The target was a DUF1330 domain-containing protein from Pseudomonadota.

Target sequence: MHLIEILLPLRDADGEAFPAEYYDDLAQHLTDKFGGVTSFLRAPAEGRWHGGGATQREDIAVMEVMARSFDREWWAALKNELTAKFRQEELIVRCQMVELL

Starting antibody Fv, with heavy (HC) and light (LC) chains each numbered sequentially: VH: DVQLQESGPSLVKPSQTLSLTCSVTGDSITRYYWSWIRKFPGNRLEYMGYVSTKGKAYYNPSLKSRISITRDTSKNQYYLDLNSVTTEDTATYYCANLLLYYWGQGTLVTVSA VL: DIVLTQSPATLSVTPGNSVSLSCRASQSILAGLHWYQQKSHESPRLLIKYAYRRASGIPSRFSGSGSGTDFTLSINSVETEDFGMYFCQQLYSRPRTFGGGTKLEIK

Predicted structure:
Amino acid sequence: MHLIEILLPLRDADGEAFPAEYYDDLAQHLTDKFGGVTSFLRAPAEGRWHGGGATQREDIAVMEVMARSFDREWWAALKNELTAKFRQEELIVRCQMVELL
Amino acid sequence: DVQLQESGPSLVKPSQTLSLTCSVTGDSITRYYWSWIRKFPGNRLEYMGYVSTKGKAYYNPSLKSRISITRDTSKNQYYLDLNSVTTEDTATYYCANLLLYYWGQGTLVTVSA
Amino acid sequence: DIVLTQSPATLSVTPGNSVSLSCRASQSILAGLHWYQQKSHESPRLLIKYAYRRASGIPSRFSGSGSGTDFTLSINSVETEDFGMYFCQQLYSRPRTFGGGTKLEIK
Repeated sequence: MHLIEILLPLRDADGEAFPAEYYDDLAQHLTDKFGGVTSFLRAPAEGRWHGGGATQREDIAVMEVMARSFDREWWAALKNELTAKFRQEELIVRCQMVELL
Repeated sequence: DVQLQESGPSLVKPSQTLSLTCSVTGDSITRYYWSWIRKFPGNRLEYMGYVSTKGKAYYNPSLKSRISITRDTSKNQYYLDLNSVTTEDTATYYCANLLLYYWGQGTLVTVSA
Repeated sequence: DIVLTQSPATLSVTPGNSVSLSCRASQSILAGLHWYQQKSHESPRLLIKYAYRRASGIPSRFSGSGSGTDFTLSINSVETEDFGMYFCQQLYSRPRTFGGGTKLEIK
């Protein structure tokens, strides 16, 4: 099983909240494709602020799906959509292998 | 399903305010962003602006001094007011939620003396 | 404002043939482009979201491609119900803007 996480900002560069519809539309799209999605708010403070600069703490939205296979082309197209939608050149989509017990 | 219906006058005189209502049924207007779009004679579309789920409005800068988009959540309606109209404001006006596929049927508003 | 230029202005096609419609942005909009169909006396209908993703209920003969400044809507095997106006819209930058449209008509 693959656990795929999509990390999304809550606010644009001007501090304005993105439309809630963006998150709802994505959640529906993932549900249609994978049969379900888990979404939650997560503080981005990871307890490590190394890298030399001041870091800004900010809540993020996280969408999680579980999939038997990882179609890299499908996810690349989704990442392109989300990059344009959220104006994020370095939008994070990460995948890890997990085992269901 | 969500449905949108525009209502208001079909004829407005120059210099007056064009006022339109969008009535929304099938869901609460607080769930979506709501837009006004107009289509001029000759098939040119213009995105006029929107109101957010929190009631904050964003306007096309070409209209900013003349436009107001507001809502009444208790009536499940949102509104367009366009001040100081001229014959160049003659168009079919649509209410819509562009992100979620919902459009009204459109209403033709003619600005004429 | 970002200007979207659609070409051709009119495209005549015999049903059963395939067509491609062009939309060019005045600056990069990444994948931030939607496609709409509008038939006579109807409201616009969303076809393609974010350059690639078909909206719910849109037949698979419609597909989108492109990124940055050059975008294409393809209709494979045009059907009689496909004739009408097609508009692109960018939603990458405010204000959101539309292209001038392409009329798809029977040859």

All structures and outcomes described here were model-based predictions, and none was tested experimentally.

The LC Gly32Asp form of the binder was predicted to grip the target far less tightly than the starting sequence. LC Gly32, in CDR-L1, had only grazed Ala84 on a target helix. The variant could not be placed reliably, so its contacts were unknown, but a charged side chain may have been hard to accommodate where there had been none.

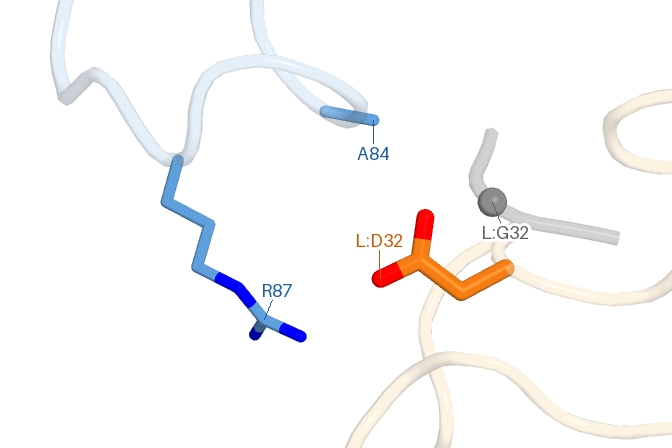
LC Gly32Asp near target Ala84 and Arg87, with the old side chain in gray, the new one in orange and target residues in blue. In every panel, a dashed line is a polar contact in that particular model; the text counts only contacts that most of the models share.

With LC Ile29Tyr and LC Tyr50Asn present, the binder's hold was expected to loosen greatly. LC Ile29 had made marginal contact with target Ala84, while LC Tyr50 in CDR-L2 had packed against target Glu81 and Lys85. No dependable complex emerged. Either added bulk in CDR-L1 or loss of the ring in CDR-L2 could have been responsible.

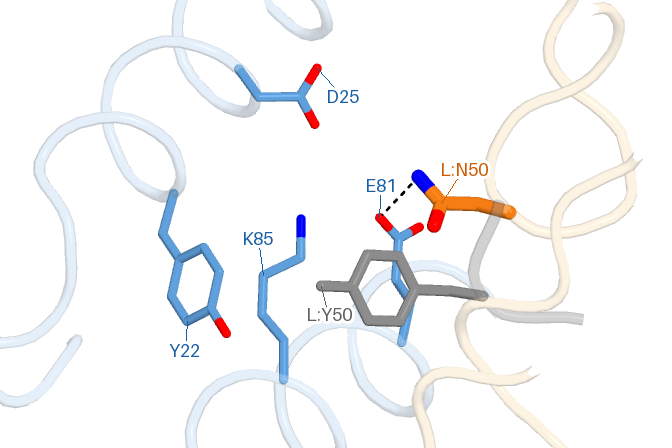
LC Tyr50Asn with target Tyr22, Asp25, Glu81 and Lys85.

Carrying HC Tyr32Phe and LC Gly32Glu, the binder was predicted to bind much worse than the parent sequence, still the starting design. HC Tyr32 in CDR-H1 had rested against target Glu21, and the variant's arrangement was uncertain. Because phenylalanine retained the ring, whereas glutamate again placed an acid beside target Ala84, the LC mutation was the likelier cause, although it was not isolated.

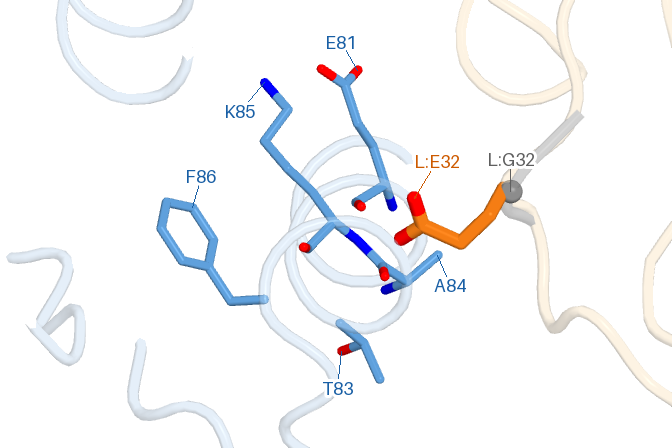
LC Gly32Glu laid onto the parent pose, with target Glu81, Ala84 and Lys85.

Modelled binding after LC Tyr50Lys and LC Tyr92Asp deteriorated sharply. LC Tyr92 in CDR-L3 had packed on target Ala84 and formed a backbone hydrogen bond with target Arg87. No trustworthy pose was obtained. Exchanging both rings for charged groups plausibly removed packing along the target helix, but their separate costs were unresolved.

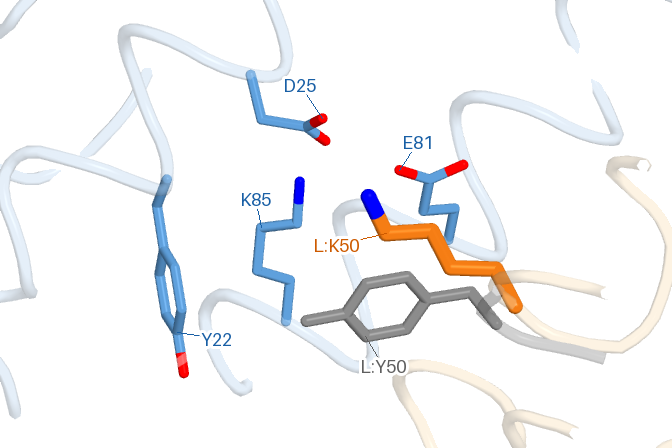
LC Tyr50Lys laid onto the parent pose, with target Asp25, Glu81 and Lys85.

Introducing HC Tyr33His and LC Arg53Lys greatly decreased predicted affinity. HC Tyr33 had packed on target Pro19 and made a backbone hydrogen bond with target Glu21. LC Arg53, in CDR-L2, had formed salt bridges with target Asp25 and Glu81 while packing against and hydrogen bonding to target His29. The variant had no well-defined binding mode, and either mutation might have contributed.

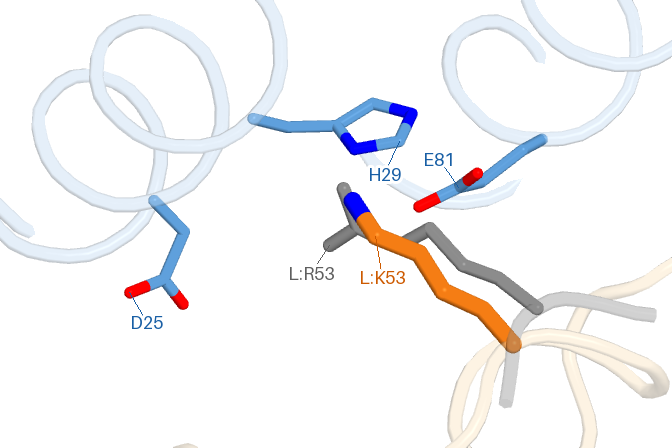
LC Arg53Lys with target Asp25, His29 and Glu81.

When LC Arg53Lys alone was compared with the parent sequence, the predicted advantage lay heavily with the parent. The pose was again unreliable, so this mutation sufficed for a large loss, leaving the effect of HC Tyr33His unknown. Positive charge was evidently not enough. Arginine's flat guanidinium group can engage several partners at once, which lysine's compact amine probably could not do between these target helices.

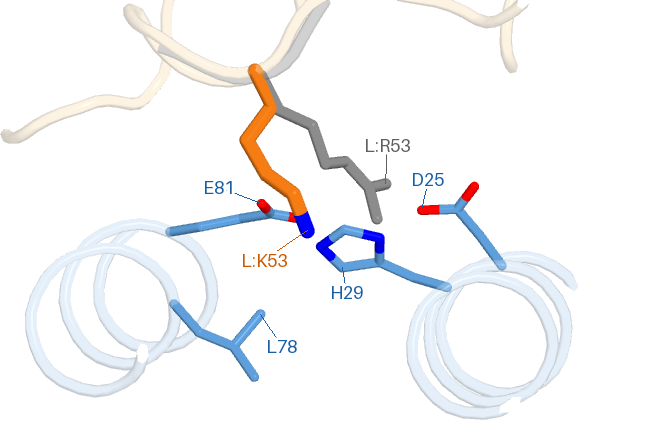
LC Arg53Lys laid onto the parent pose, with target Asp25, His29 and Glu81.

The HC Leu98Glu form was predicted to grip the target more tightly and became the parent sequence. This CDR-H3 leucine had made no persistent contact, whereas glutamate hydrogen bonded to target Tyr22, a natural pairing of carboxylate and phenol. HC Arg31 also gained packing on target Ala20 and main-chain hydrogen bonds with Ala20 and Glu21. Meanwhile, the bonds from HC Lys56 to target Glu16, LC Tyr92 to target Arg87 and LC Arg96 to target Tyr22 were lost. The benefit may therefore have involved a broader resettling of the interface.

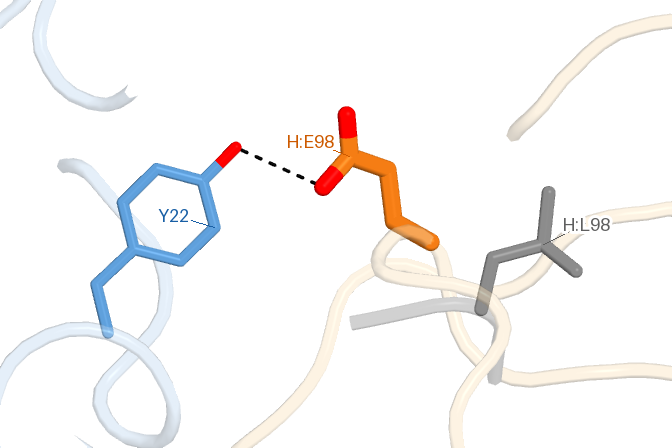
HC Leu98Glu with target Tyr22, the old binder laid onto the new pose.

With HC Lys54Ser present, the binder's hold was expected to tighten, and this mutation was also carried forward. The CDR-H2 lysine had scarcely reached Glu16 in a target loop, while serine hydrogen bonded to it. A short hydroxyl side chain apparently suited this spot better than a long, flexible cation. The gain came despite the loss of LC Leu30 packing on target Ala84 and of a salt bridge between LC Arg94 and target Asp14.

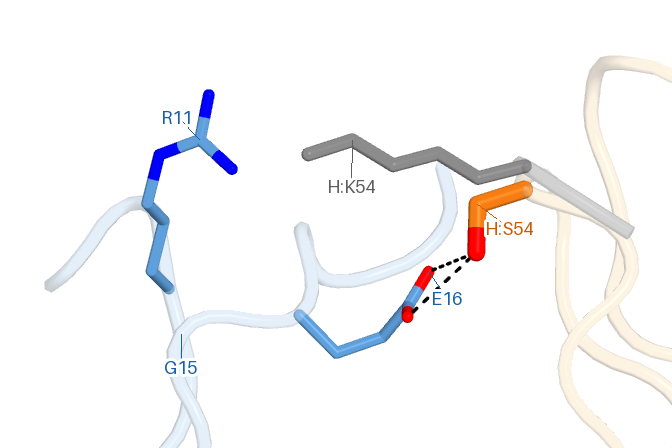
HC Lys54Ser with target Arg11, Gly15 and Glu16.

Carrying LC Leu30Arg and LC Arg94Tyr, the binder was predicted to bind like the parent sequence, which was retained. At LC position 30, a glancing contact with target Thr83 became hydrogen bonds to Thr83 and the Glu89 backbone. In CDR-L3, tyrosine removed the positive charge of LC Arg94 from beside target Arg87 but only brushed target Tyr22 and Arg87. These seemingly favorable changes brought no net gain, for reasons the contacts did not reveal.

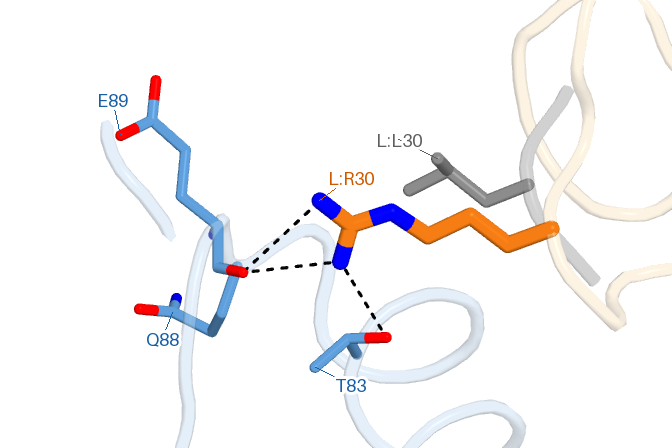
LC Leu30Arg with target Thr83, Gln88 and Glu89.

Computed binding after HC Leu99Asp and LC Arg94Asp deteriorated. HC Leu99 in CDR-H3 had packed on target Glu21 and Tyr22. Aspartate instead formed a salt bridge with target Lys85 but lay close to the like-charged Glu21. LC Asp94 paired with target Arg87, while HC Tyr101 lost its contacts with target Asp25. The new ion pairs may not have repaid the lost packing and added repulsion, although neither mutation was examined alone.

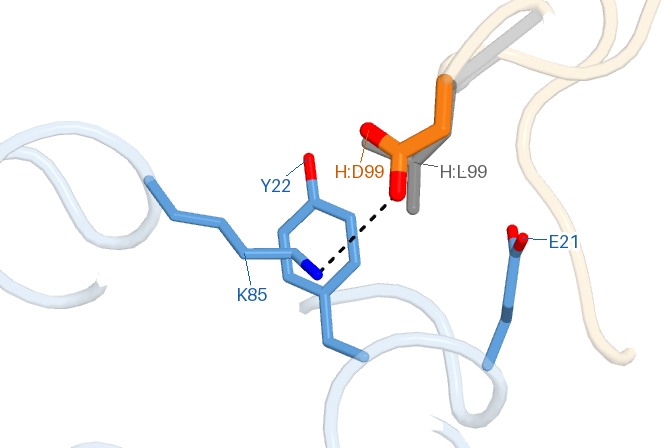
HC Leu99Asp with target Glu21, Tyr22 and Lys85.

Introducing HC Lys56Arg left predicted affinity essentially unchanged, and the variant was not kept. Arginine turned a faint CDR-H2 contact with target Glu16 into a salt bridge. That bridge may have added little because Glu16 already had a partner in HC Ser54.

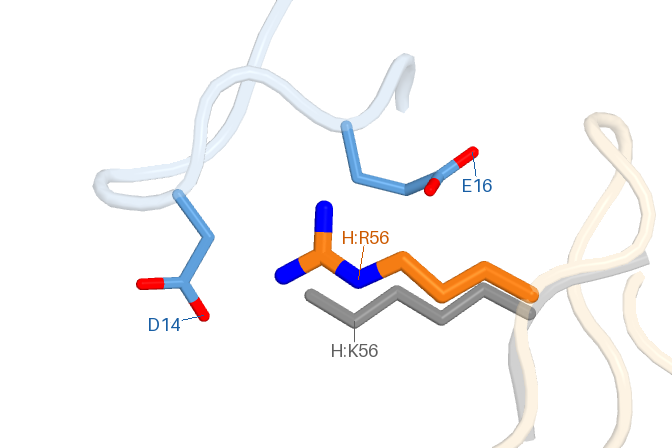
HC Lys56Arg with target Asp14 and Glu16.

LC Tyr50Phe against the parent sequence was a predicted tie, so tyrosine stayed. Phenylalanine preserved the packing on target Glu81 and Lys85. The hydroxyl thus appeared dispensable, with the ring probably doing the work against the aliphatic portions of those side chains.

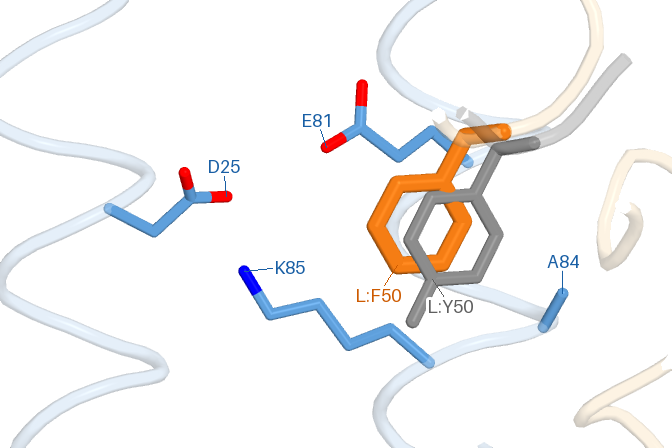
LC Tyr50Phe with target Glu81, Ala84 and Lys85.

The LC Lys49Asn form was predicted to grip the target about as tightly as the parent sequence and was not adopted. This framework lysine had formed a salt bridge with target Asp25, whereas asparagine made no lasting contact. New packing, including HC Glu98 on target Tyr22 and HC Leu99 on target Asp25, may have compensated.

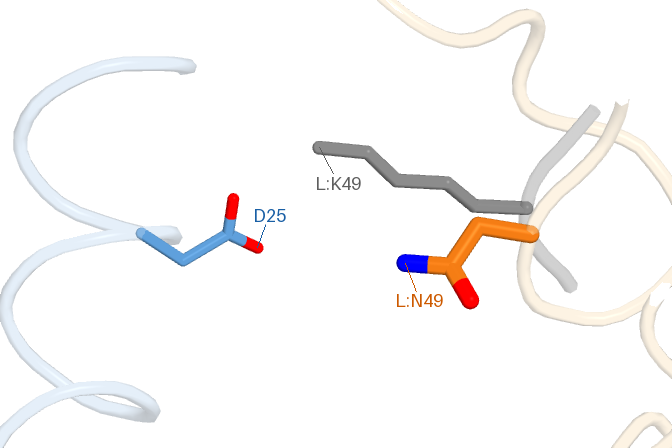
LC Lys49Asn with target Asp25.

With HC Lys56Arg and LC Leu91Ser present, the binder's hold was expected to tighten, and both entered the parent sequence. HC Arg56 only skimmed target Asp14 and Glu16 this time. In CDR-L3, serine gave up the leucine's slight contact with target Arg87. LC Arg94 regained its salt bridge with target Asp14, while HC Tyr101 lost its contacts with target Asp25. Since HC Lys56Arg alone had been neutral, the gain pointed to LC Leu91Ser or to the combination. The smaller residue may have let CDR-L3 settle differently, but direct contacts did not explain the result.

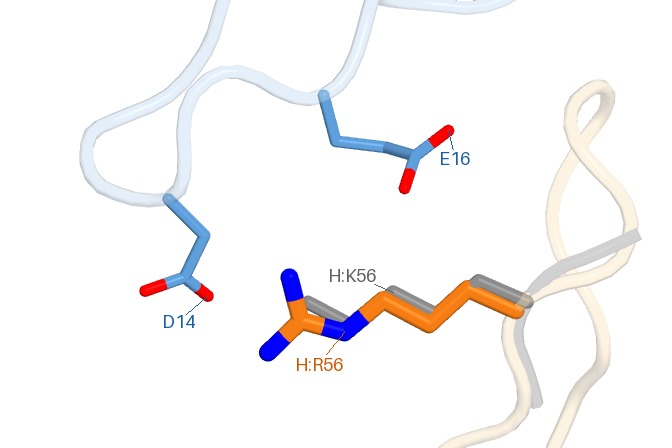
HC Lys56Arg with target Asp14 and Glu16.

Carrying LC Ile29Val, the binder was predicted to bind comparably to the parent sequence, which remained in place. Neither side chain consistently touched the target. LC Ser91 gained a backbone hydrogen bond with target Arg87 as LC Arg94 lost its bridge to target Asp14, changes that may have offset each other.

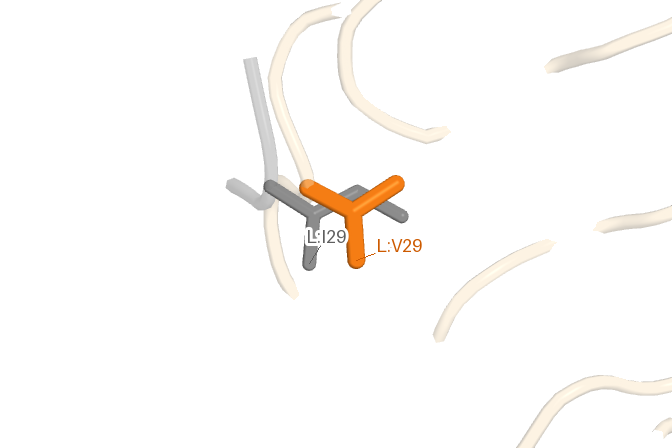
LC Ile29Val, with no target residue close enough to be drawn.

Modelled binding after HC Arg31Tyr and LC Tyr50Asn deteriorated markedly. In CDR-H1, tyrosine kept the main-chain bonds to target Ala20 and Glu21 and packed more broadly, but replaced the arginine's salt bridge to target Asp24 with a hydrogen bond. LC Asn50 still packed on target Glu81 but no longer on Ala84 or Lys85. The result fitted a need for a ring at LC position 50, though the lost salt bridge could also have mattered.

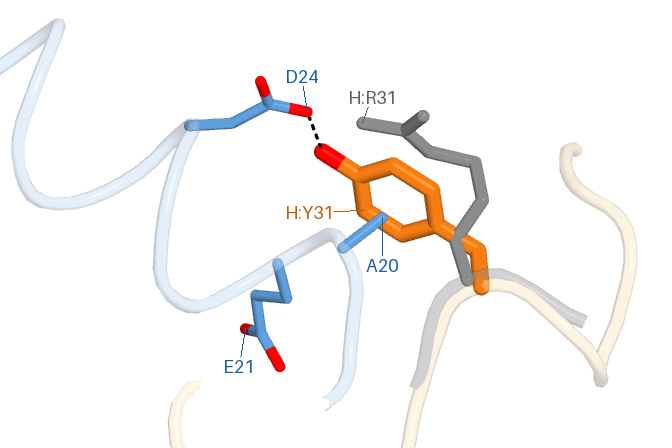
HC Arg31Tyr with target Ala20, Glu21 and Asp24.

Introducing HC Arg31Phe and LC Arg53Met greatly decreased predicted affinity. HC Phe31 kept the main-chain bond to target Ala20 but lost the one to Glu21, the Ala20 packing and the Asp24 salt bridge. LC Met53 packed on target His29 and Glu81 but could not form the salt bridges to Asp25 and Glu81. Nonpolar side chains seemed poorly matched to these acidic surfaces, although the mutations were not separated.

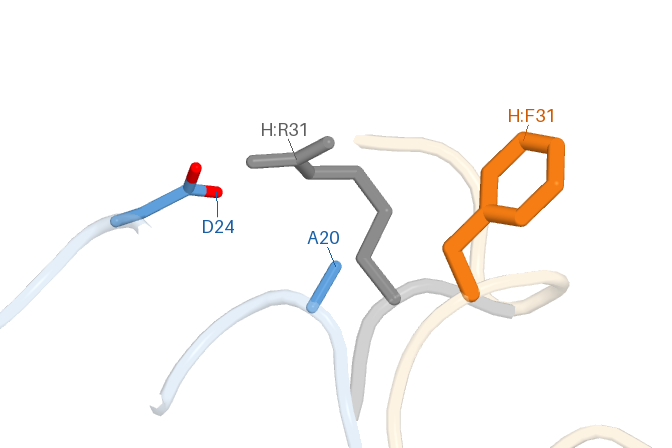
HC Arg31Phe with target Ala20 and Asp24.

The best design overall combined HC Lys54Ser, HC Lys56Arg, HC Leu98Glu and LC Leu91Ser. It had a confidently modelled interface and was predicted to bind far better than the starting sequence.

Final sequence: VH: DVQLQESGPSLVKPSQTLSLTCSVTGDSITRYYWSWIRKFPGNRLEYMGYVSTSGRAYYNPSLKSRISITRDTSKNQYYLDLNSVTTEDTATYYCANELLYYWGQGTLVTVSA VL: DIVLTQSPATLSVTPGNSVSLSCRASQSILAGLHWYQQKSHESPRLLIKYAYRRASGIPSRFSGSGSGTDFTLSINSVETEDFGMYFCQQSYSRPRTFGGGTKLEIK

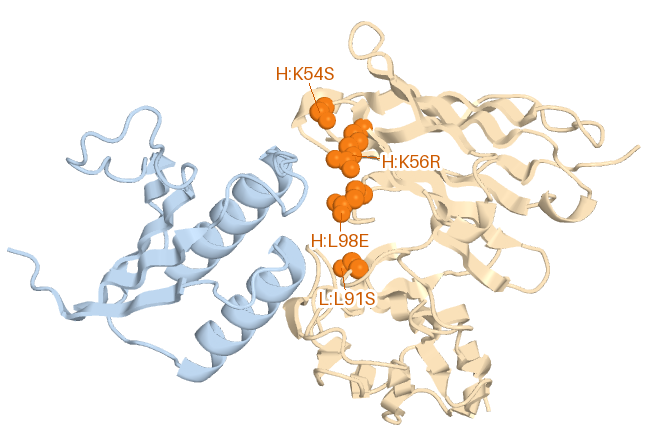
The final complex, with the target in pale blue, the binder in pale orange and side chains differing from the start as orange spheres.

Taken together, the predictions favored arginine at LC position 53, spanning target Asp25, His29 and Glu81, and an aromatic ring at LC position 50 against target Glu81, Ala84 and Lys85. They also favored glutamate at HC position 98 for target Tyr22 and serine at HC position 54 for target Glu16. Evidence from paired mutations supported leucine at HC position 99 against target Glu21 and Tyr22, arginine at HC position 31 beside target Asp24, and serine at LC position 91 together with HC Arg56. HC Tyr32, Tyr33 and Asn97 completed the contacts around target Pro19 and Glu21.

The predictions argued against acidic replacements for LC Gly32, lysine in place of LC Arg53 and, less directly, trading packed rings or HC Leu99 for polar or charged side chains. Additional salt bridges and hydrogen bonds did not by themselves ensure better predicted binding.